# Mutating a minibinder against a Lachnospiraceae nuclease domain protein

The target is a PD-(D/E)XK nuclease domain-containing protein from Lachnospiraceae.

Target sequence: MAEQFCQALFDGKAAEVESLLNLYLQMTVSVRDTFVRKSLKENFYHGILLGILSYKNDWRVSSNRESGEGFSDIVIEAGNAETGIVIEVKYTDEKKDLERDCRKALEQIRDKDYTQTLWKDGYKKMVQYGISFHLKQCCVMEEEMQRKRNREGALSSYNLL

Starting minibinder: MDEITREEDEALLEILRQLLREARRKQRAYARGNATPEDKEQVRALIEWIIEEIAEVEREIRQ

The predicted pose of the binder on its target:
């Protein structure tokens, strides 16, 4: 349930996050809902995600709406300012494009506006998620970065586990 | 067929009600803590969104 989802999200377990989110979608999203609400597709899935994330009273969860396209990303400050989680959500028109759009979502996070601010605020680890949705299915990809001790201050991304 | 749709709507309703309980917990935690006005507004907007979704599903069940 929500506790297991939040724990998997914190731990960077993309496959488990994907499986649990697929389960939530099977239980909560009908084909009728996706057709009726097509103009709100990303907002509908964002709302579900934000609702699940509200389980964690000690997480600060925010959604960036600067683009005016509704929710574009979700930023989570967790674990006593130790772990930052960033989620970018996309709706995919065709099932065959789920993985492509998931990868695009992850790449959009790499513009790094939020990660640079969180690094400066003293966060030690960043877990970045791209999530794409199609009807009752999702694809979840994850990239974990840890604060490097090197003087360069460069972010290193080699979490492909 | 209609019974399957009703079962899906009832499952969705149960999930939305659980999400509402969790969002209200967070709202109470924010009221007790150092939450910013922006945090409080986001939780309020989430609660409003959930309530509207619940009402929509309930309306569809009754048709």
């Amino acid at each position: 349930m929500a506790e297991q989802f939040c724990q998997a999200l914190f731990d960077g377990k993309a496959a488990e996050v994907e499986s649990l989110l697929n389960l939530y979608l099977q239980m909560t999203v009908s084909v009728r809902d996706t057709f009726v609400r097509k103009s709100l597709k990303e907002n509908f899935y964002h709302g579900i995600l934000l609702g699940i994330l509200s389980y964690k009273n000690d997480w600060r969860v925010s959604s960036n709406r600067e683009s005016g396209e509704g929710f574009s990303d979700i930023v989570i400050e967790a674990g006593n300012a130790e772990t930052g989680i960033v989620i970018e959500v996309k709706y995919t028109d065709e099932k065959k494009d789920l993985e492509r759009d998931c990868r695009k979502a992850l790449e959009q996070i790499r513009d790094k506006d939020y990660t640079q601010t969180l690094w400066k605020d003293g966060y030690k680890k960043m877990v970045q998620y791209g999530i794409s949705f199609h009807l009752k299915q999702c694809c979840v990809m994850e990239e974990e970065m840890q604060r490097k001790r090197n003087r360069e201050g460069a972010l290193s991304s080699y979490n492909l586990l | 067929m209609d019974e399957i749709t009703r079962e899906e709507d009832e499952a969705l309703l149960e999930i939305l009600r659980q999400l509402l309980r969790e969002a209200r917990r967070k709202q109470r935690a924010y009221a007790r803590g150092n939450a910013t006005p922006e945090d409080k507004e986001q939780v309020r907007a989430l609660i409003e969104w959930i309530i509207e979704e619940i009402a929509e599903v309930e309306r569809e069940i009754r048709q």

All structures here, and all verdicts on whether a mutation strengthens, weakens or maintains binding, are computed rather than measured.

1. The first design has phenylalanine in place of Glu22, which lies in the binder's first helix against target Tyr55. The mutation is predicted to be harmful, so the starting design remains the reference, the best so far. No reliable binding pose emerges, leaving no contacts to explain the result.

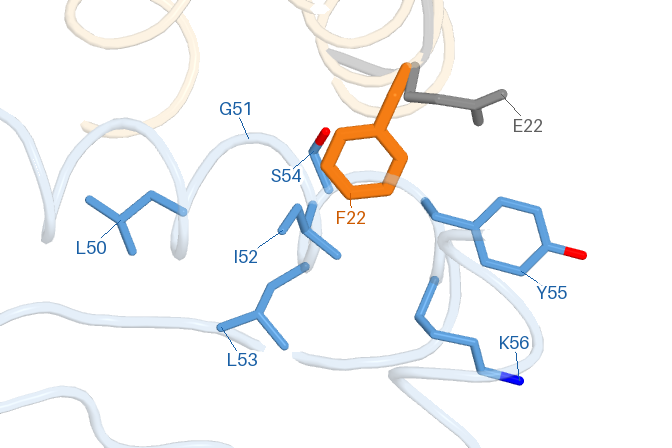
Phenylalanine in place of Glu22, overlaid on the reference pose near target Ser54 and Tyr55, with the old side chain gray, the new one orange and target residues blue. Here and below, any dashes link polar atoms that lie close in one sampled model; a bond that most other predictions lack is treated as absent in the text.

2. Next come phenylalanine in place of Tyr30, which grazes target Trp59, Arg60 and Val61, and asparagine in place of Leu46, which rests on target Leu50 and Gly51. Predicted affinity falls, and the pose is uncertain. A polar amide may suit the nonpolar patch less well than leucine, but the two mutations cannot be separated.

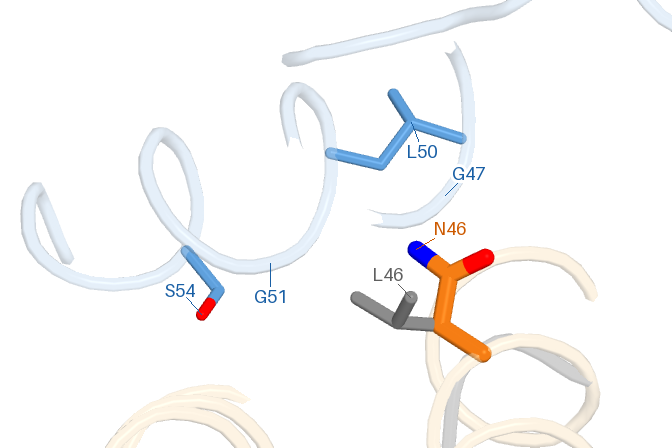
Asparagine in place of Leu46, overlaid on the reference pose near target Leu50 and Gly51.

3. This design puts phenylalanine in place of Ile50, a second-helix residue with no lasting target contact. It comes out far ahead in the prediction and becomes the reference. The ring lies against target Gly51. Glycine has no side chain, so it leaves an open patch on the target helix that phenylalanine can probably cover better than the shorter isoleucine. Elsewhere, binder Glu8 gains a hydrogen bond to target Ser30, while binder Asp9 and Ala23 lose their bonds to target Arg32 and Ser54, respectively.

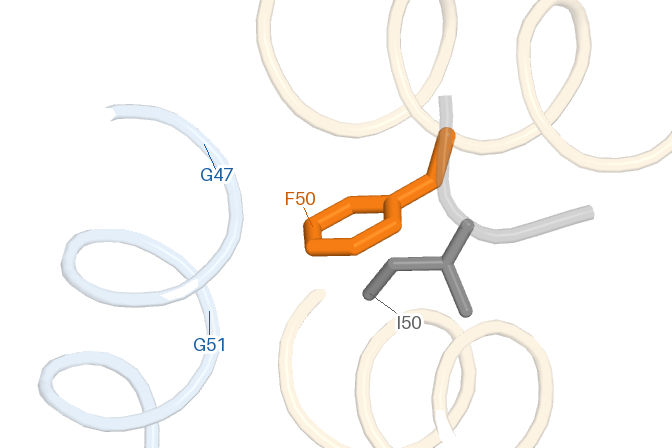
Phenylalanine in place of Ile50, with target Gly47 and Gly51.

4. Glutamine goes in place of Asp39, a second-helix residue that forms a salt bridge with Arg60 on a target strand. This is predicted to destabilize the complex greatly. Gln39 still touches Arg60 and hydrogen bonds to target Ser62, but the pose shifts and binder Glu8 and Gln42 lose contacts. The charge pair appears to anchor the binder in a way that a neutral amide cannot.

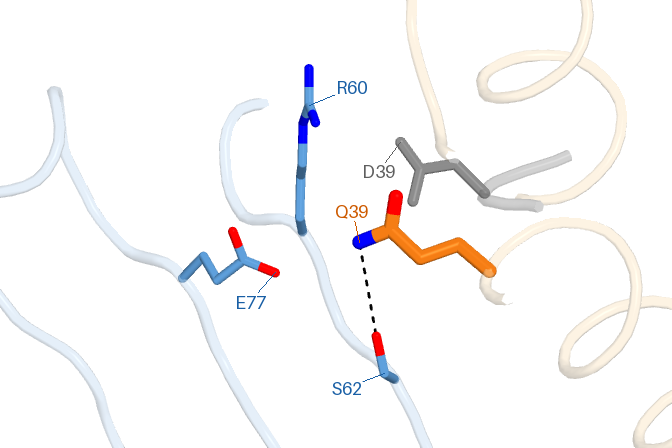
Glutamine in place of Asp39, with target Arg60, Ser62 and Glu77.

5. Here the binder has lysine in place of Leu12, which touches target Phe44, and asparagine in place of Gln42, which contacts target Ser62 and hydrogen bonds to the backbone of Ser63. Predicted affinity falls sharply. Lys12 meets target Thr28 and pairs with Asp33, while Asn42 only brushes the target. The shorter amide may be unable to reach the backbone, though either mutation could contribute.

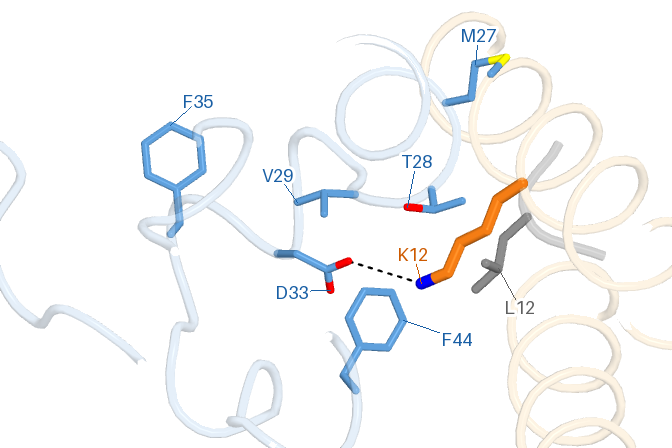
Lysine in place of Leu12, with target Thr28, Asp33 and Phe44.

6. This design combines aspartate in place of Leu19, which nestles against target Ile48, Gly51 and Ile52, with leucine in place of Phe50, the ring over target Gly51. It comes out far behind in the prediction, with no dependable pose. Burying a charge among isoleucines is probably costly, and leucine may cover the glycine less fully than a ring.

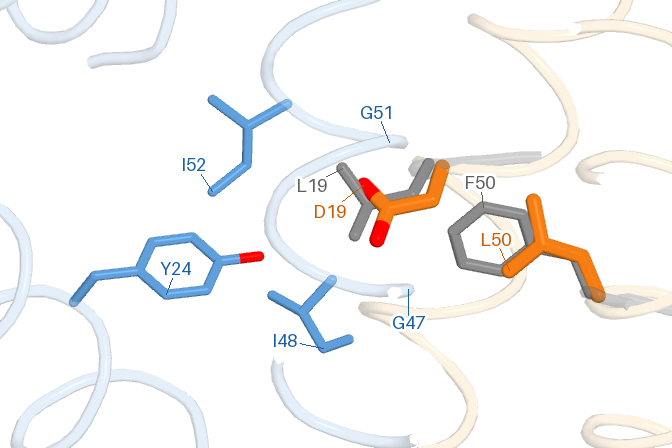
Aspartate in place of Leu19 and leucine in place of Phe50, overlaid on the reference pose near target Ile48, Gly51 and Ile52.

7. The mutations are leucine in place of Glu8, which hydrogen bonds to target Ser30, and tyrosine in place of Glu60, which in this reference pairs with target Arg37. Together they are predicted to be very harmful. Leu8 barely reaches target Val31, and Tyr60 leans on target Arg32. Both polar bonds are gone, and the new contacts seem a poor substitute.

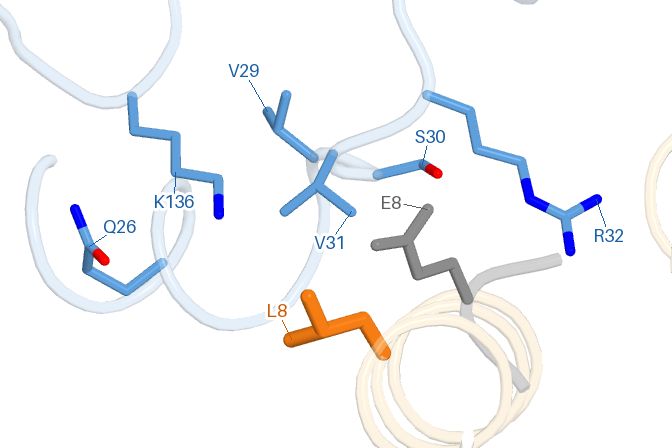
Leucine in place of Glu8, with target Ser30, Val31 and Arg32.

8. Tyrosine is tried in place of Ile15, a first-helix residue that sits against target Tyr24 and Thr28. The mutation is predicted to destabilize the complex severely, and the model finds no convincing pose. The space against this target helix is probably too tight for a large ring with a polar tip.

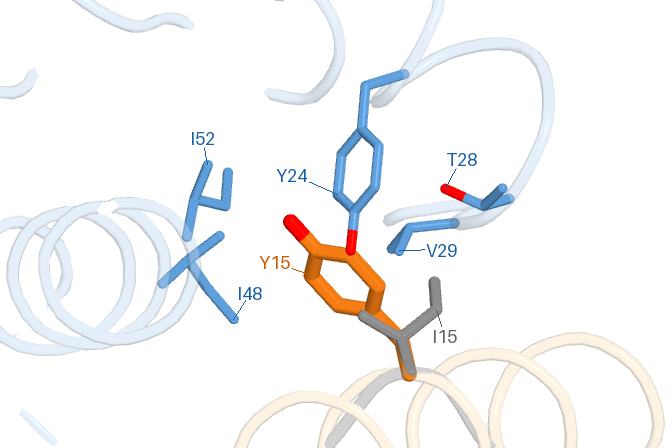
Tyrosine in place of Ile15, overlaid on the reference pose near target Tyr24 and Thr28.

9. Two small residues grow, with leucine in place of Ala11, which has no persistent target contact, and arginine in place of Ala23, which just reaches target Ser54. Predicted affinity falls steeply, and the binder cannot be placed with confidence. Arginine might crowd the target helix around Ser54, but no contacts are available to confirm that.

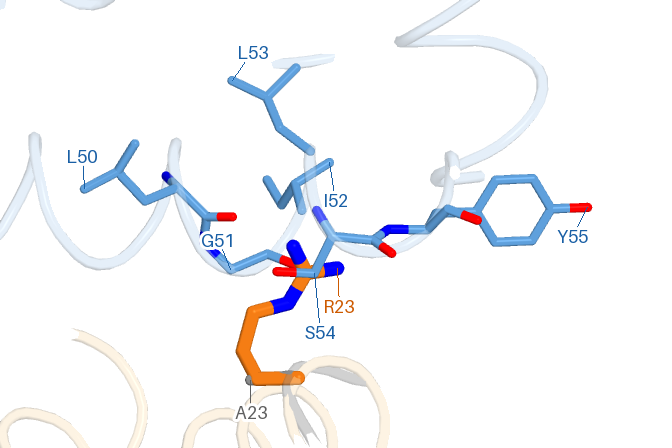
Arginine in place of Ala23, overlaid on the reference pose near target Ser54 and Tyr55.

10. This design has glutamine in place of Glu8, the partner of target Ser30, and phenylalanine in place of Glu22, which now only skims target Gly51, Ser54 and Tyr55. The pair is predicted to be helpful, and both mutations enter the reference. Phe22 settles against target Ala2, Ser54 and Tyr55, Gln8 lightly touches target Met27 and Lys136, and binder Tyr30 gains a hydrogen bond to the backbone of target Val61. The added ring packing is a plausible benefit. Yet Phe22 alone was unfavorable in design 1, so its value may depend on Phe50 or Gln8, or the gain may come from Gln8.

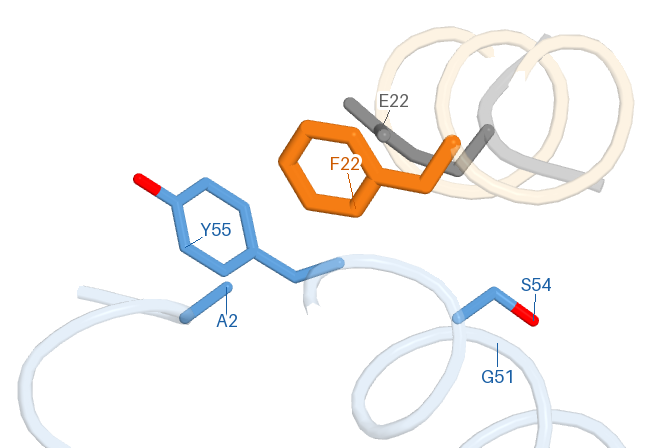
Phenylalanine in place of Glu22, with target Ala2, Gly51, Ser54 and Tyr55.

11. Tyrosine goes in place of Asp9, which in this reference forms a salt bridge with target Arg32, and methionine in place of Ala11, which scarcely touches target Met27. The combination is predicted to stabilize the complex and becomes the reference. Tyr9 rests on Val31 in a target loop, and Met11 reaches Met27. The extra nonpolar contact apparently outweighs the lost salt bridge, though each mutation's share is unknown.

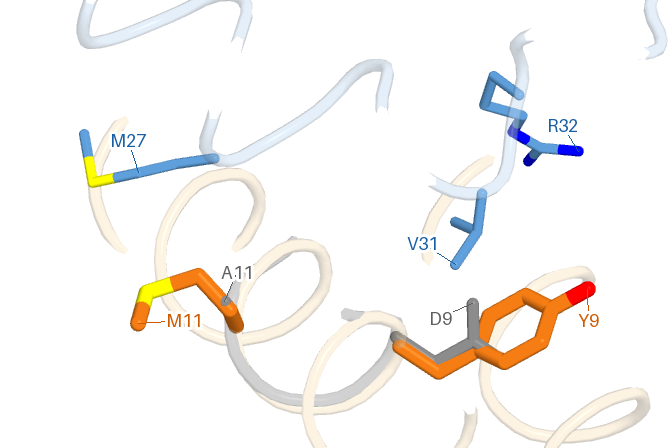
Tyrosine in place of Asp9 and methionine in place of Ala11, with target Met27, Val31 and Arg32.

12. Next are glutamate in place of Ile4 and lysine in place of Glu38, two binder positions without steady target contacts. The mutations are predicted to be harmless but offer no gain, so the reference stands. Glu4 stays clear of the target and Lys38 only grazes target Asn64. Both probably lie too far out for their charges to matter much.

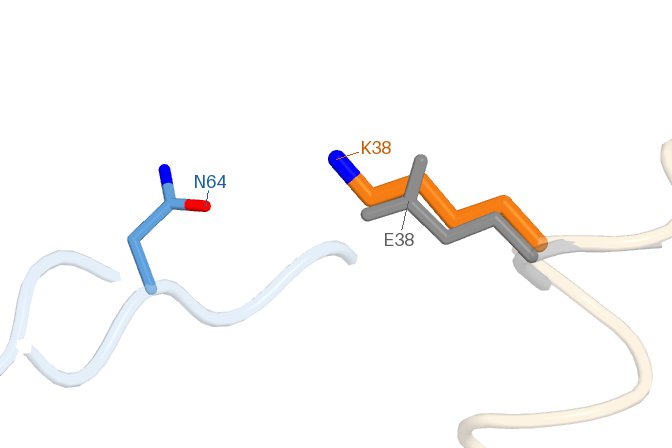
Lysine in place of Glu38, with target Asn64.

13. The binder now receives phenylalanine in place of Tyr9, which lies on target Val31, and isoleucine in place of Met11, which lies on target Met27. Predicted affinity holds about level, and neither mutation is kept. Both contacts survive. Phe9 and binder Glu56 also reach target Phe35, while binder Glu60 loses its salt bridge to target Arg32. Nonpolar bulk seems to matter more at these two positions than the exact side chain.

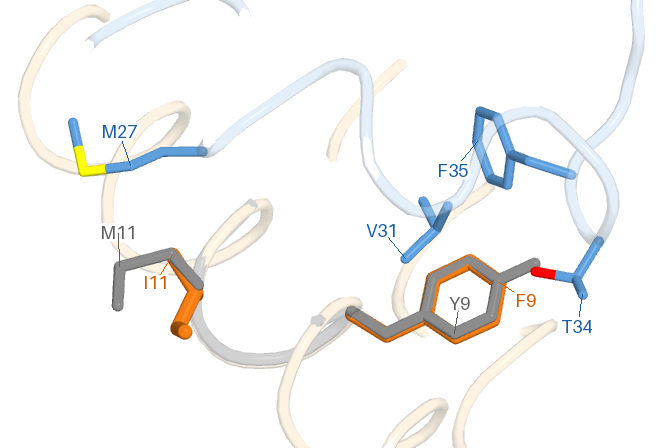
Phenylalanine in place of Tyr9 and isoleucine in place of Met11, with target Met27, Val31 and Phe35.

14. Lysine in place of Leu12 is now tested alone, where the leucine contacts target Thr28, Val31 and Phe44. The design comes out roughly even in the prediction and is not adopted. Lys12 keeps contact with Thr28 and Phe44, hydrogen bonds to the Thr28 backbone and pairs with target Asp33. Its carbon chain probably stands in for leucine while its charged tip finds partners. This casts suspicion on Asn42 in design 5, although the reference has changed since then.

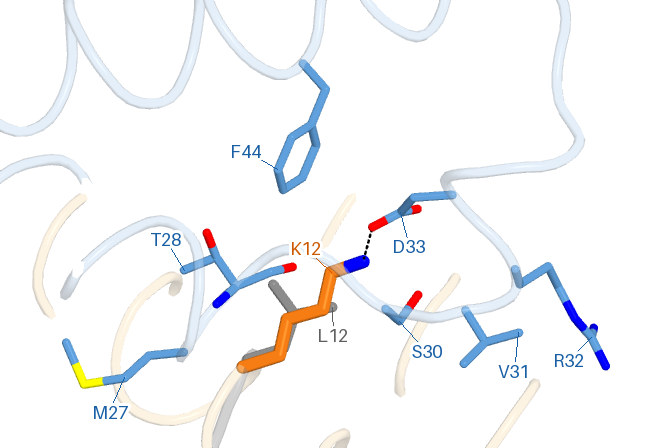
Lysine in place of Leu12, with target Thr28, Val31, Asp33 and Phe44.

15. This design has valine in place of Ile15, which touches target Tyr24, Met27 and Thr28. The mutation is predicted to be harmless, with no advantage, so isoleucine stays. Valine meets the same target residues, suggesting that a slightly smaller branched side chain fills the site adequately.

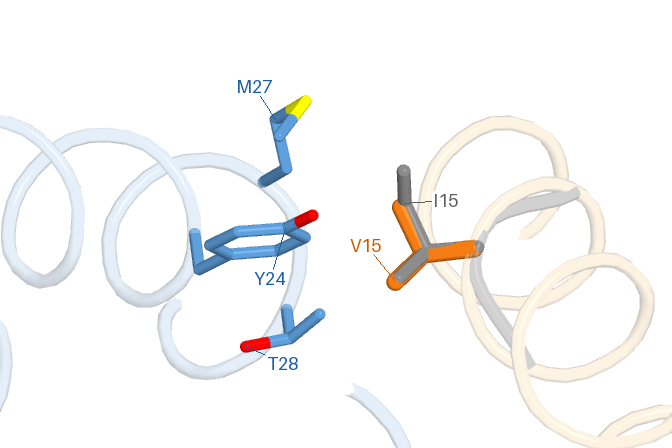
Valine in place of Ile15, with target Tyr24, Met27 and Thr28.

16. Leucine is tried in place of Ile15, at the same site against target Tyr24, Met27 and Thr28. Predicted affinity barely moves, and the reference is unchanged. Leu15 keeps Tyr24 and Met27 but leaves Thr28, and small gains and losses elsewhere appear to cancel. Taken with the valine and tyrosine results, this suggests a site that accepts several aliphatic shapes but has little room for a bulky ring.

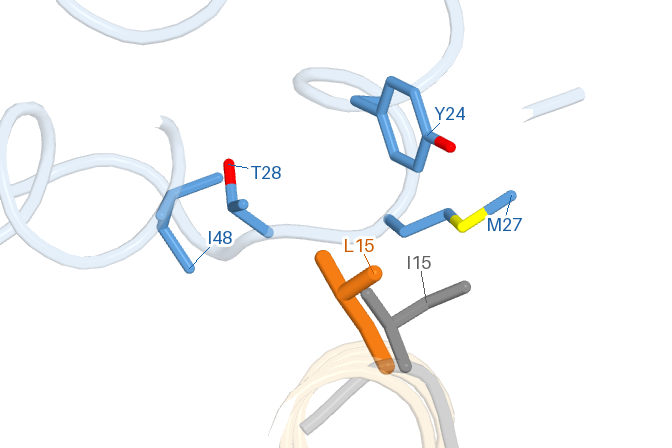
Leucine in place of Ile15, with target Tyr24, Met27, Thr28 and Ile48.

17. The mutations here are valine in place of Gln8, which now rests on target Ser30, and asparagine in place of Leu19, which contacts target Ile48, Gly51 and Ile52. The design comes out far behind in the prediction and lacks a trustworthy pose. As in design 6, a polar group at binder position 19 probably suits this hydrophobic patch poorly, though both designs carry a second mutation.

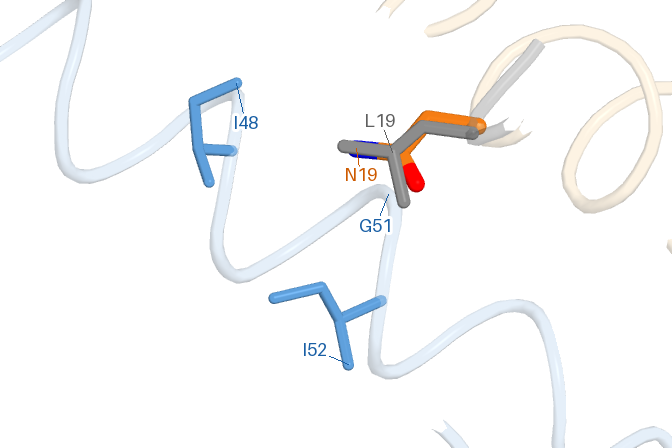
Asparagine in place of Leu19, with target Ile48, Gly51 and Ile52.

18. Proline goes in place of Leu46, which touches target Leu50, and methionine in place of Glu60, which forms a salt bridge with target Arg32. The pair is predicted to destabilize the complex strongly. Pro46 still touches Leu50, but Met60 makes no lasting contact. Proline cannot donate a backbone hydrogen bond and may distort the binder's second helix, and the lost salt bridge could add to the cost.

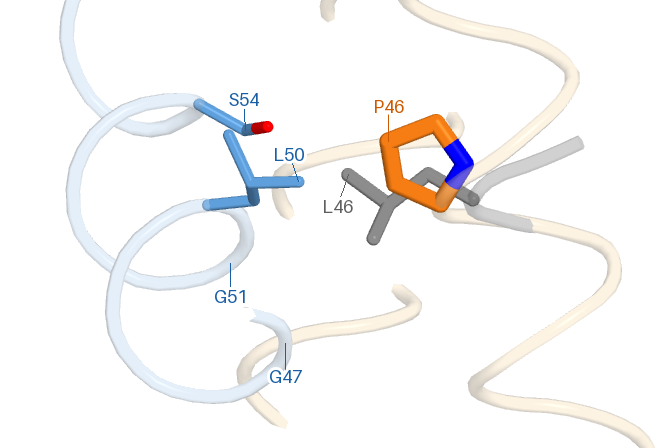
Proline in place of Leu46, with target Gly47, Leu50, Gly51 and Ser54.

19. This design has valine in place of Phe22, which lies against target Ala2, Ser54 and Tyr55, and alanine in place of Lys26, which touches target Ser54 and Asn57 and hydrogen bonds to the backbone of Lys56 and Trp59. The mutations are predicted to be very harmful, and no credible pose is found. The smaller side chains probably give up both the ring's packing and the lysine's hold on the target loop.

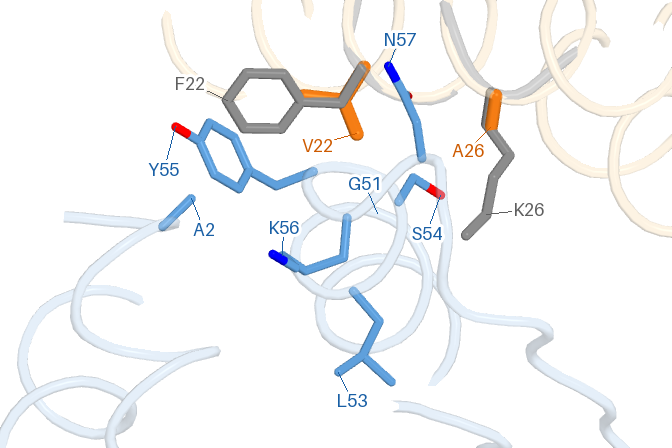
Valine in place of Phe22 and alanine in place of Lys26, overlaid on the reference pose near target Ala2, Ser54, Tyr55, Lys56 and Asn57.

The best design overall is design 11, which carries the mutations Gln8, Tyr9, Met11, Phe22 and Phe50. It comes out far ahead of the starting design in the prediction, and its interface is modelled with confidence.

Final sequence: MDEITREQYEMLLEILRQLLRFARRKQRAYARGNATPEDKEQVRALIEWFIEEIAEVEREIRQ

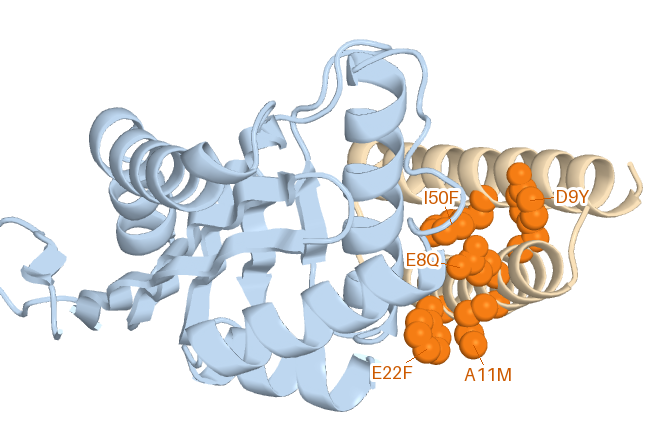
The final complex, with the target pale blue, the binder pale orange and the side chains that differ from the start shown as orange spheres.

For this target, the predictions favor a hydrophobic center around target Gly51. The clearest gain comes from phenylalanine at binder position 50, which covers that glycine. Around it, binder Leu19 meets target Ile48 and Ile52, Leu46 meets target Leu50, and Trp49, never varied, meets target Phe44 and Gly47. Phe22 extends this surface to target Tyr55, but is favored only in the company of Phe50 and Gln8.

Along the binder's first helix, the predictions favor an aromatic residue at position 9 against target Val31, together with methionine or isoleucine at 11 against target Met27. Position 15 takes isoleucine, valine or leucine, and position 12 accepts lysine as well as leucine in the final background.

Polar contacts border the center. Binder Asp39, paired with target Arg60, has the most direct support. Binder Lys26 and Gln42, which bond to the target backbone, and Glu60, which joins Glu53 at target Arg32, also look worth keeping, although they were changed only alongside other residues.

The predictions argue against neutralizing Asp39 or putting tyrosine at 15. Less certainly, because the evidence comes from paired mutations, they disfavor polar residues at 19 or 46, proline at 46, arginine at 23, leucine or valine at 8, and shrinking the side chains at 22, 26, 42 or 50.